Target, the ribonuclease VapC from Kytococcus: MKRAFIDSTVLLHAAGGDHAAREGSVRWVRAGTEGLVVLHASVEAGQEYLFHRTRRRGPERAAQEFEAMEELIVWHPVDQEILRRTAALVATGAIGGRDAVHAATALAAGFTEIVSADRDFDRVPGLTRRSPDDLPTT

Starting minibinder, 82 residues: GVEAVKAEAIKIRDELLEKYKGSKAVVDFVRMRFNKYLSLPDSKITEASLKRLTDDVKRRIENNPGIMVGAVLGVSSSASNQ

Here is the predicted structure of the unmutated complex.
Amino acid sequence: MKRAFIDSTVLLHAAGGDHAAREGSVRWVRAGTEGLVVLHASVEAGQEYLFHRTRRRGPERAAQEFEAMEELIVWHPVDQEILRRTAALVATGAIGGRDAVHAATALAAGFTEIVSADRDFDRVPGLTRRSPDDLPTT
Amino acid sequence: GVEAVKAEAIKIRDELLEKYKGSKAVVDFVRMRFNKYLSLPDSKITEASLKRLTDDVKRRIENNPGIMVGAVLGVSSSASNQ
Repeated sequence: MKRAFIDSTVLLHAAGGDHAAREGSVRWVRAGTEGLVVLHASVEAGQEYLFHRTRRRGPERAAQEFEAMEELIVWHPVDQEILRRTAALVATGAIGGRDAVHAATALAAGFTEIVSADRDFDRVPGLTRRSPDDLPTT
Repeated sequence: GVEAVKAEAIKIRDELLEKYKGSKAVVDFVRMRFNKYLSLPDSKITEASLKRLTDDVKRRIENNPGIMVGAVLGVSSSASNQ
């Protein structure tokens, strides 16, 4: 069974406005809704999604979207161990902010790849970035 | 054990996929829910959790004939209904 770890950019570009990664991000999320790939993400991506969509569409629509995402995505929590790993990544200077949370979560969950439009993930040891333009079922 | 519960989950999934093979929306929903379940940590894969999943999936099919998670997220394609 195929599984993929995604960051918030995949969810946000699939939902949102014009961006070069939108079409590819839509394909990844659709493949998840069709059960062709199991989407995994950090709960940080869920929080980023809710924040952005609340601002864009208001709280009622954002909550509805999140209920559908909860059904779709295997969520990985961010506990103190994940925060420690995040801080270690930040200290290297390779990646920072919430992106470091996504990377630390993916690595801790045993993923070696992350699907993201954000090239900063290319700098994370042990993790290979997949472009959203890659086909989800390959 | 966990492997026996996973095997039962696969069996139930495949039975539902066959039963509803004329409806892409139901097939996608069943595949999504069961394949997600099978990707969970082993600690979450129990006889009780499989029963809860199965009952919920069957209830959703009975109560929501157009189960369109992709439509809520804005990623559905009308062509995918074929």

The site spanned two helical stretches of the target, around Val26 to Glu34 and Arg61 to Leu72, plus nearby loop and strand residues including Met1, Val38, His40 and Val74. The binder met it mainly through its second and fourth helices. All structures and outcomes here were computed, and none should be taken as an experimental measurement.

Trial 1 made M32Y, where binder Met32 lay against target Thr33, Glu71 and Leu72. This substitution was predicted to weaken binding greatly. No reliable pose emerged, perhaps because a rigid aromatic ring could not fit where the flexible methionine had.

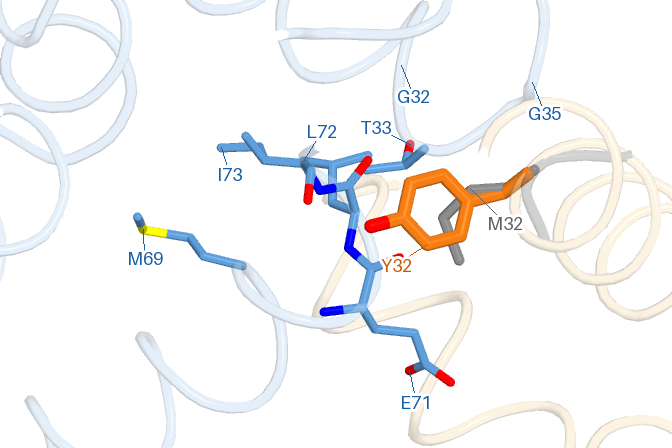
M32Y overlaid on the earlier pose near target Thr33, Glu71 and Leu72, with the old side chain gray, the new one orange and target residues blue. These views use one predicted model apiece and draw its polar contacts as dashes; the text follows the consensus of the predictions, so the two can differ.

Trial 2 combined M32E, V75Y and S77D. Besides Met32, it replaced two binder loop residues: Val75, resting on target Val26, Val29 and Arg30, and Ser77, grazing Arg30. The variant was expected to bind far less avidly than the incumbent. It could not be placed confidently; an acid beside target Glu71 was one plausible cause.

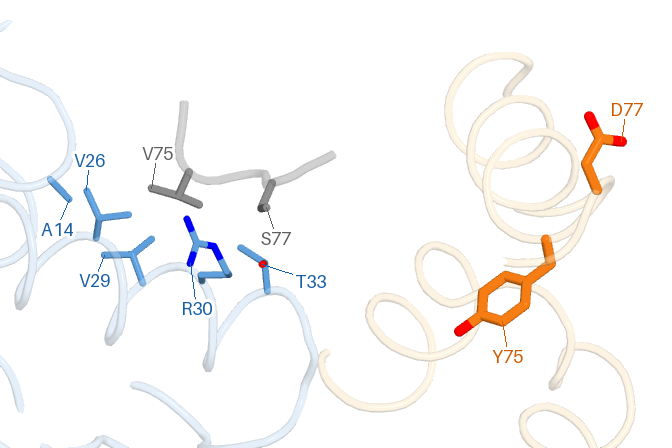
V75Y and S77D overlaid on the earlier pose near target Val26, Val29 and Arg30.

Trial 3 made D28N, S39D and V69P. Binder Asp28 sat close to target Glu34, Ser39 touched target Val38 and hydrogen-bonded to His40, and Val69 met target Ala68. According to the model, the set increased binding, and it became the incumbent. Asp39 kept the serine's contacts and added a salt bridge to target Arg3, Asn28 touched Glu34 without a like charge, and Pro69 met target Thr33. Better charge matching probably outweighed the lost bridge from binder Lys24 to Glu34, though no substitution could be credited alone.

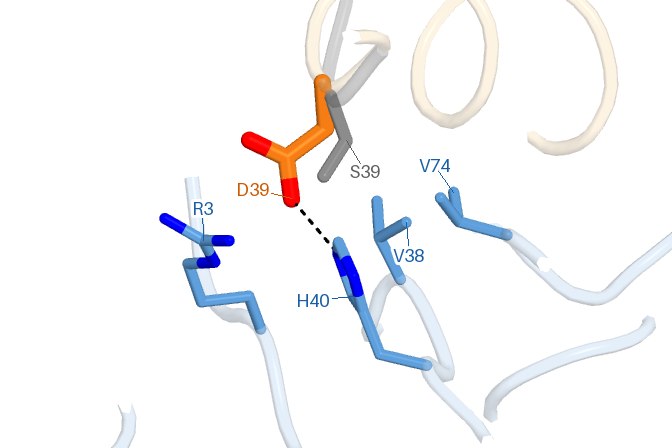
S39D beside target Arg3, Val38 and His40.

Trial 4 made R33D, replacing a second-helix arginine that formed a salt bridge with target Glu71. This charge reversal sharply weakened predicted binding. There was no dependable pose, probably because an attraction had become a repulsion.

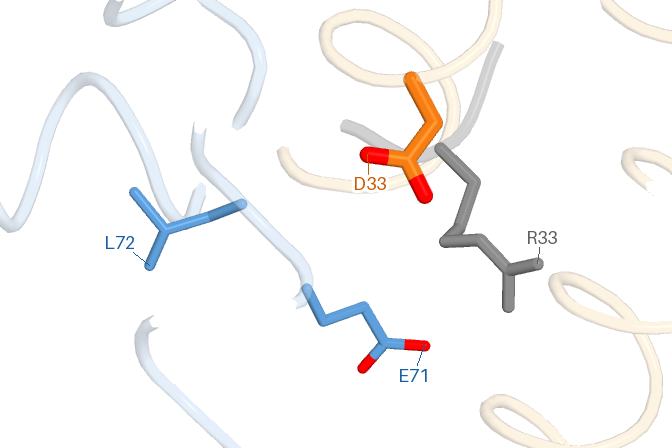
R33D overlaid on the earlier pose near target Glu71 and Leu72.

Trial 5 combined R33N, D39E and G70V, changing the binder's partners for target Glu71 and Arg3 and a glycine that brushed target Thr33. The variant was expected to bind less avidly than the incumbent. Glu39 preserved the Arg3 bridge, but Asn33 hardly reached Glu71, Val70 had no lasting contact, and the pose moved. Losing the positive charge at position 33 may have contributed.

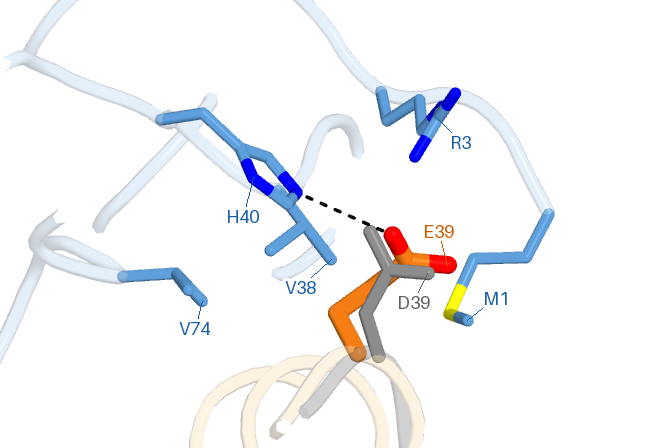
D39E beside target Met1, Arg3 and His40.

Trial 6 made L38D at a second-helix leucine that only skimmed target Met1. In the model, binding decreased. Asp38 found no stable partner, and binder Arg31 lost its contact with target Leu36. The leucine may have helped indirectly, as its own contact explained little.

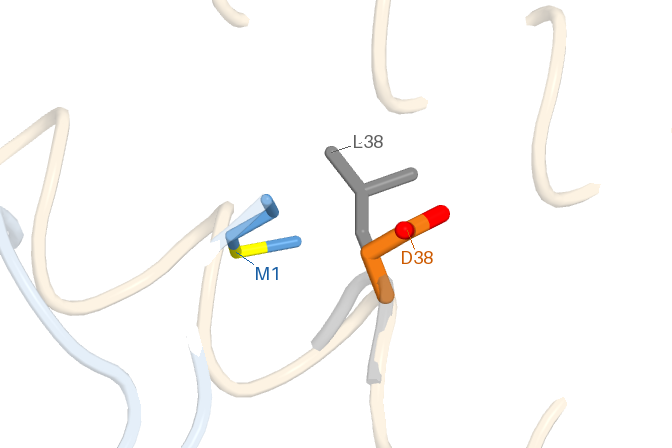
L38D near target Met1.

Trial 7 made R31D, R60M and S77E. Binder Arg31 hydrogen-bonded to the backbone of target Glu34 and lay along Gly35 and Leu36, while binder Arg60 bridged to target Glu71 and Ser77 touched target Arg30. Together, the substitutions were predicted to weaken binding severely. No trustworthy pose remained, plausibly because two arginines had gone and two acids had arrived opposite a glutamate-rich surface.

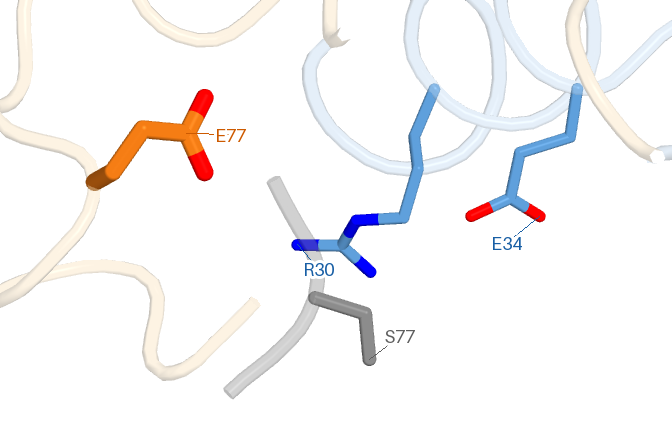
S77E overlaid on the earlier pose near target Arg30 and Glu34.

Trial 8 made P65E in the loop before the binder's fourth helix, where the proline had no persistent target contact. This binder was expected to bind more avidly than the incumbent, and it was carried forward. Glu65 made no persistent contact either, so the interface did not explain the gain. A change in loop flexibility was one possibility.

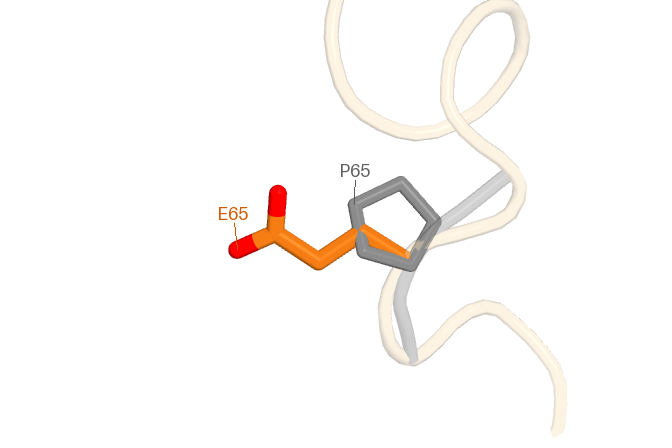
P65E in the binder, with no target residue close enough to draw.

Trial 9 combined R60E, L73Y and S77T. Binder Arg60 paired with target Glu71, Leu73 sat on target Glu65, Ala68 and Met69, and Ser77 met target Arg30. The model indicated a large decrease in binding. Glu60 lost the bridge, Tyr73 lay on target Thr33 and Leu72 instead, and Thr77 merely grazed target Arg22. Both the charge reversal and the displaced packing could have been costly.

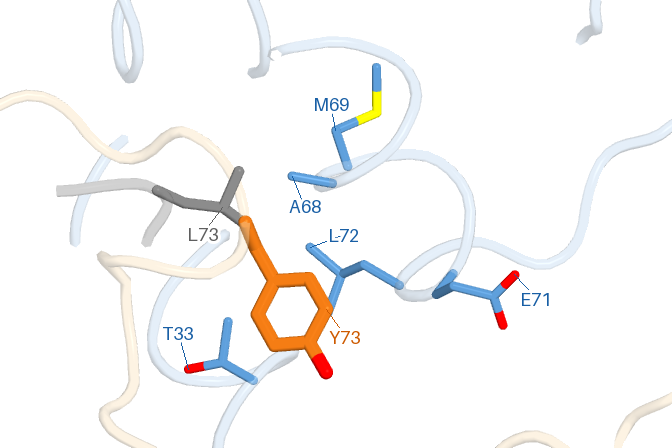
L73Y near target Thr33, Ala68 and Leu72, with the old binder overlaid on the new pose.

Trial 10 made D39E, L40Q and V72Y. Binder Asp39 bridged to target Arg3, Leu40 covered target Val74, and Val72 touched target Ala68 with a backbone hydrogen bond to Arg61. These substitutions weakened predicted binding. Glu39 held the bridge, but Gln40 scarcely reached Val74. Tyr72 spread over target Glu65, Ala68 and Met69 while binder Leu73 lost the first two, suggesting that the ring crowded out its neighbour.

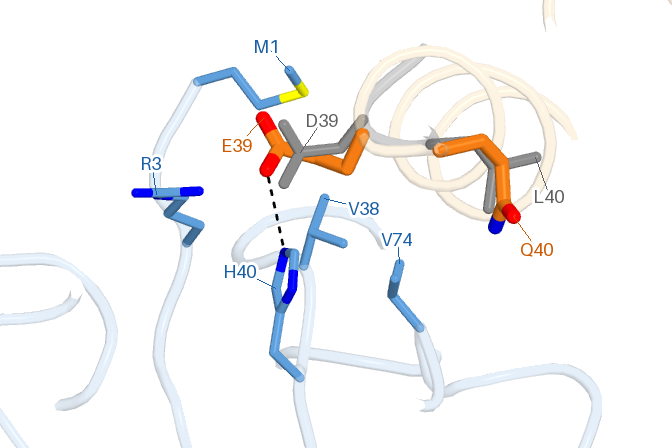
D39E and L40Q near target Arg3, His40 and Val74.

Trial 11 combined N28S, D39S and V72F, at binder positions contacting target Glu34, Arg3 and Ala68, respectively. The variant was expected to bind much less avidly than the incumbent. Ser28 still touched Glu34, but Ser39 gave up the salt bridge. In an altered pose, Phe72 took over target Met69 from binder Leu73, so an aromatic residue again seemed to disturb the adjacent packing.

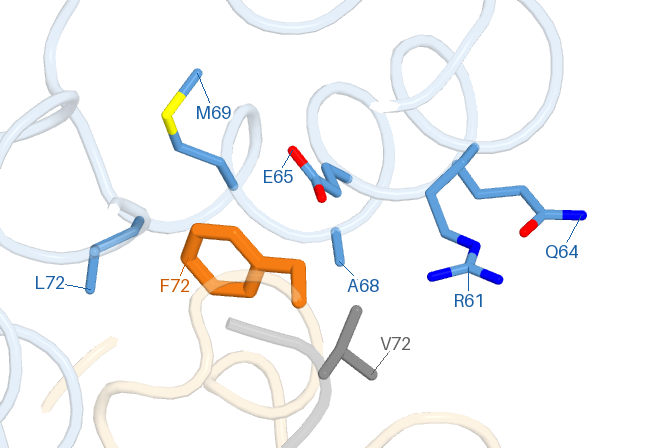
V72F near target Arg61, Ala68 and Met69.

Trial 12 made A48K, G70S and V75E. Binder Ala48 had no regular target contact, Gly70 brushed target Thr33, and Val75 occupied the patch formed by target Val26, Val29 and Arg30. According to the model, binding decreased. None of the new residues held a contact, and the binder repositioned, with its Leu73 moving onto Val29 and Arg30. Glutamate was probably a poor match for that largely nonpolar patch.

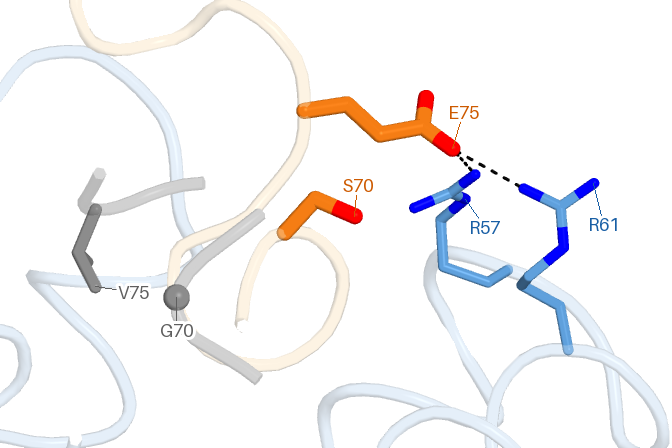
V75E and G70S with target Arg57 and Arg61, the old binder overlaid on the new pose.

Trial 13 made K36R, L73D and S76V. Binder Lys36 hydrogen-bonded to the backbone of target Glu70, Glu71 and Ile73, Leu73 sat on the target helix around Ala68, and Ser76 skimmed target Arg30. The combination was predicted to weaken binding. The pose changed, Arg36 lacked the Glu70 bond, and Asp73 lost contact, although Val76 reached target Arg22 and Val26. Replacing a packed leucine with an acid was a likely liability.

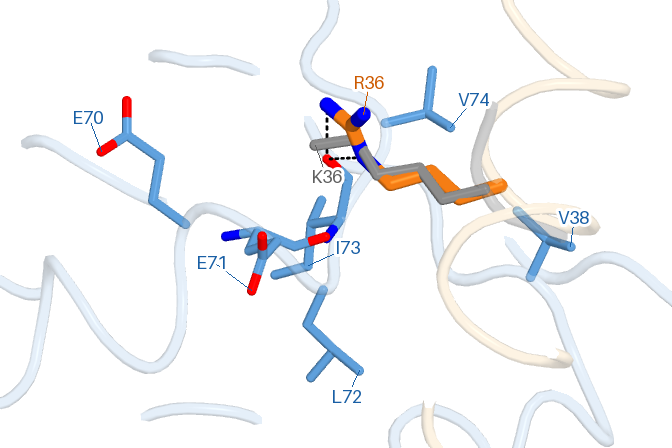
K36R near target Glu70, Glu71 and Ile73.

Trial 14 made K36R alone, at the same backbone-binding lysine. This binder was expected to bind about as avidly as the incumbent, which stayed in place. Arg36 touched target Leu72 and Ile73 and kept only the backbone bond to Ile73. Another long cation apparently sufficed, which pointed to L73D or S76V, or the combination, as the trouble in trial 13.

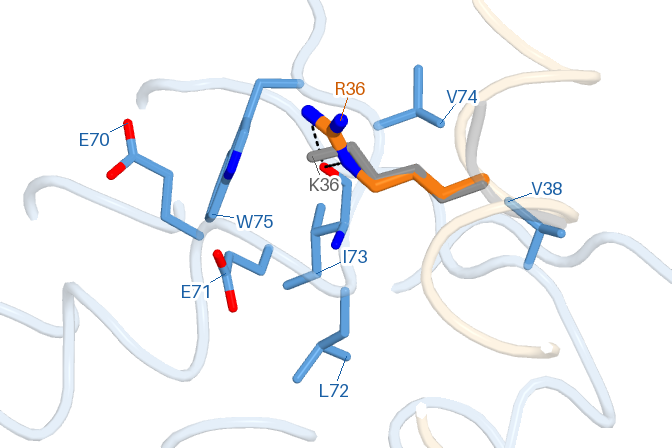
K36R near target Leu72, Ile73 and Val74.

Trial 15 combined M32L, V75Y and S77Y. Binder Met32 lay among target Thr33, Glu71 and Leu72, while binder Val75 and Ser77 shared target Arg30. Modelled binding fell steeply. In a rearranged pose, Leu32 retained only Leu72, and both tyrosines just brushed target Arg22. The rings may have been too bulky for the loop's seat, and branched leucine may have lacked methionine's reach.

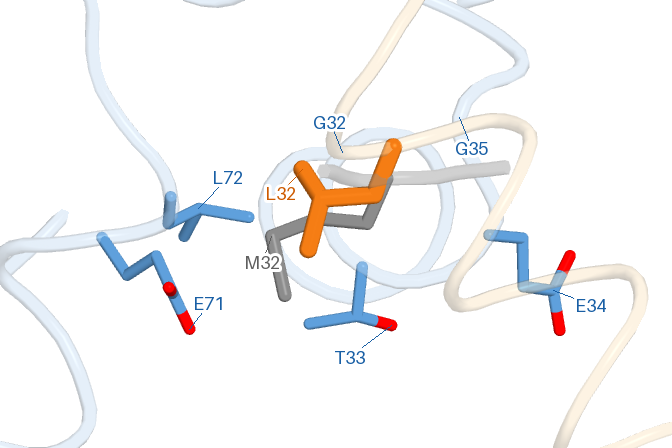
M32L near target Thr33, Glu71 and Leu72.

Trial 16 made M32T, N35Y and K36E along the binder's second helix. Met32 and Lys36 both contacted target Glu71 and Leu72, and Asn35 touched target Met1 and hydrogen-bonded to the Gly35 backbone. These substitutions were predicted to weaken binding greatly, leaving no credible pose. Glutamate cannot donate hydrogen bonds to backbone carbonyls as lysine does, which was probably part of the cause.

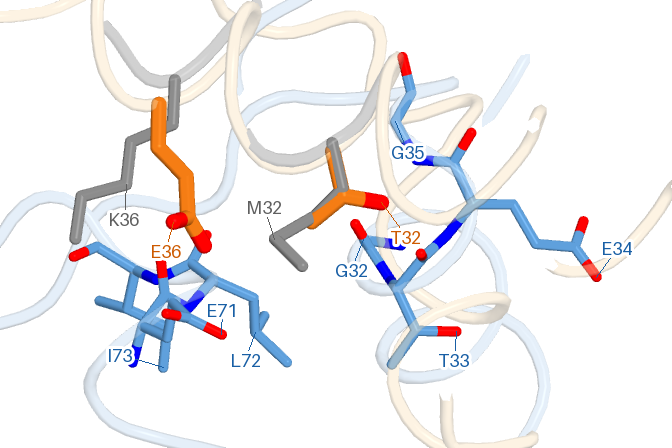
K36E and M32T overlaid on the earlier pose near target Thr33, Glu71 and Ile73.

Trial 17 combined R60K, P69K and S77Q, at binder positions contacting target Glu71, Thr33 and Arg30, respectively. The variant was expected to bind far less avidly than the incumbent. Lys60 kept the salt bridge, but Lys69 lay on target Ala68, Gln77 lost contact, and binder Met32 and Arg33 stopped packing against Glu71. The cost seemed spread across the interface and could not be assigned to one substitution.

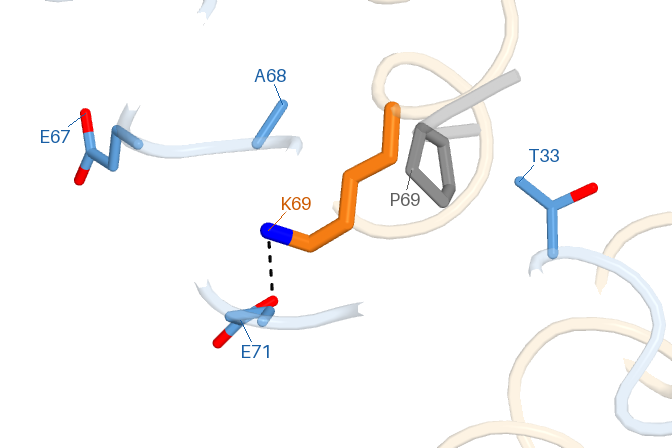
P69K near target Thr33, Ala68 and Glu71.

The best design came from trial 8 and carried D28N, S39D, V69P and P65E, with predicted binding far better than the start: GVEAVKAEAIKIRDELLEKYKGSKAVVNFVRMRFNKYLDLPDSKITEASLKRLTDDVKRRIENNEGIMPGAVLGVSSSASNQ

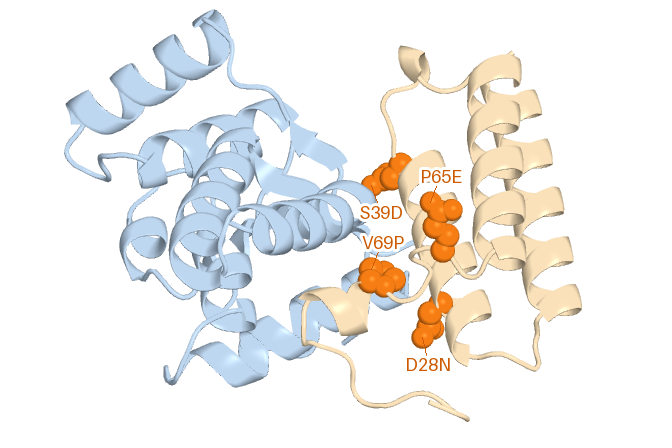
The final complex, with the target pale blue, the binder pale orange and side chains differing from the start as orange spheres.

Overall, the predictions favored positive binder residues around target Glu71: arginines at 33 and 60 for salt bridges, and lysine or arginine at 36 for the neighbouring backbone. Methionine suited position 32, while Arg31 and Asn35 supplied further bonds to the target backbone. The preferred combination also had neutral Asn28 beside target Glu34, Asp39 facing target Arg3, and Pro69 on target Thr33. Binder Leu38 and Glu65 were each favored despite little or no direct contact.

Elsewhere, the predictions favored modest aliphatic side chains at binder positions 40, 72, 73 and 75, although that evidence came entirely from combined substitutions. They argued against tyrosine at 32, acids at 33, 36 or 60, aromatic rings at 72, 73 or 75, and acids in place of the hydrophobic packing at 73 and 75.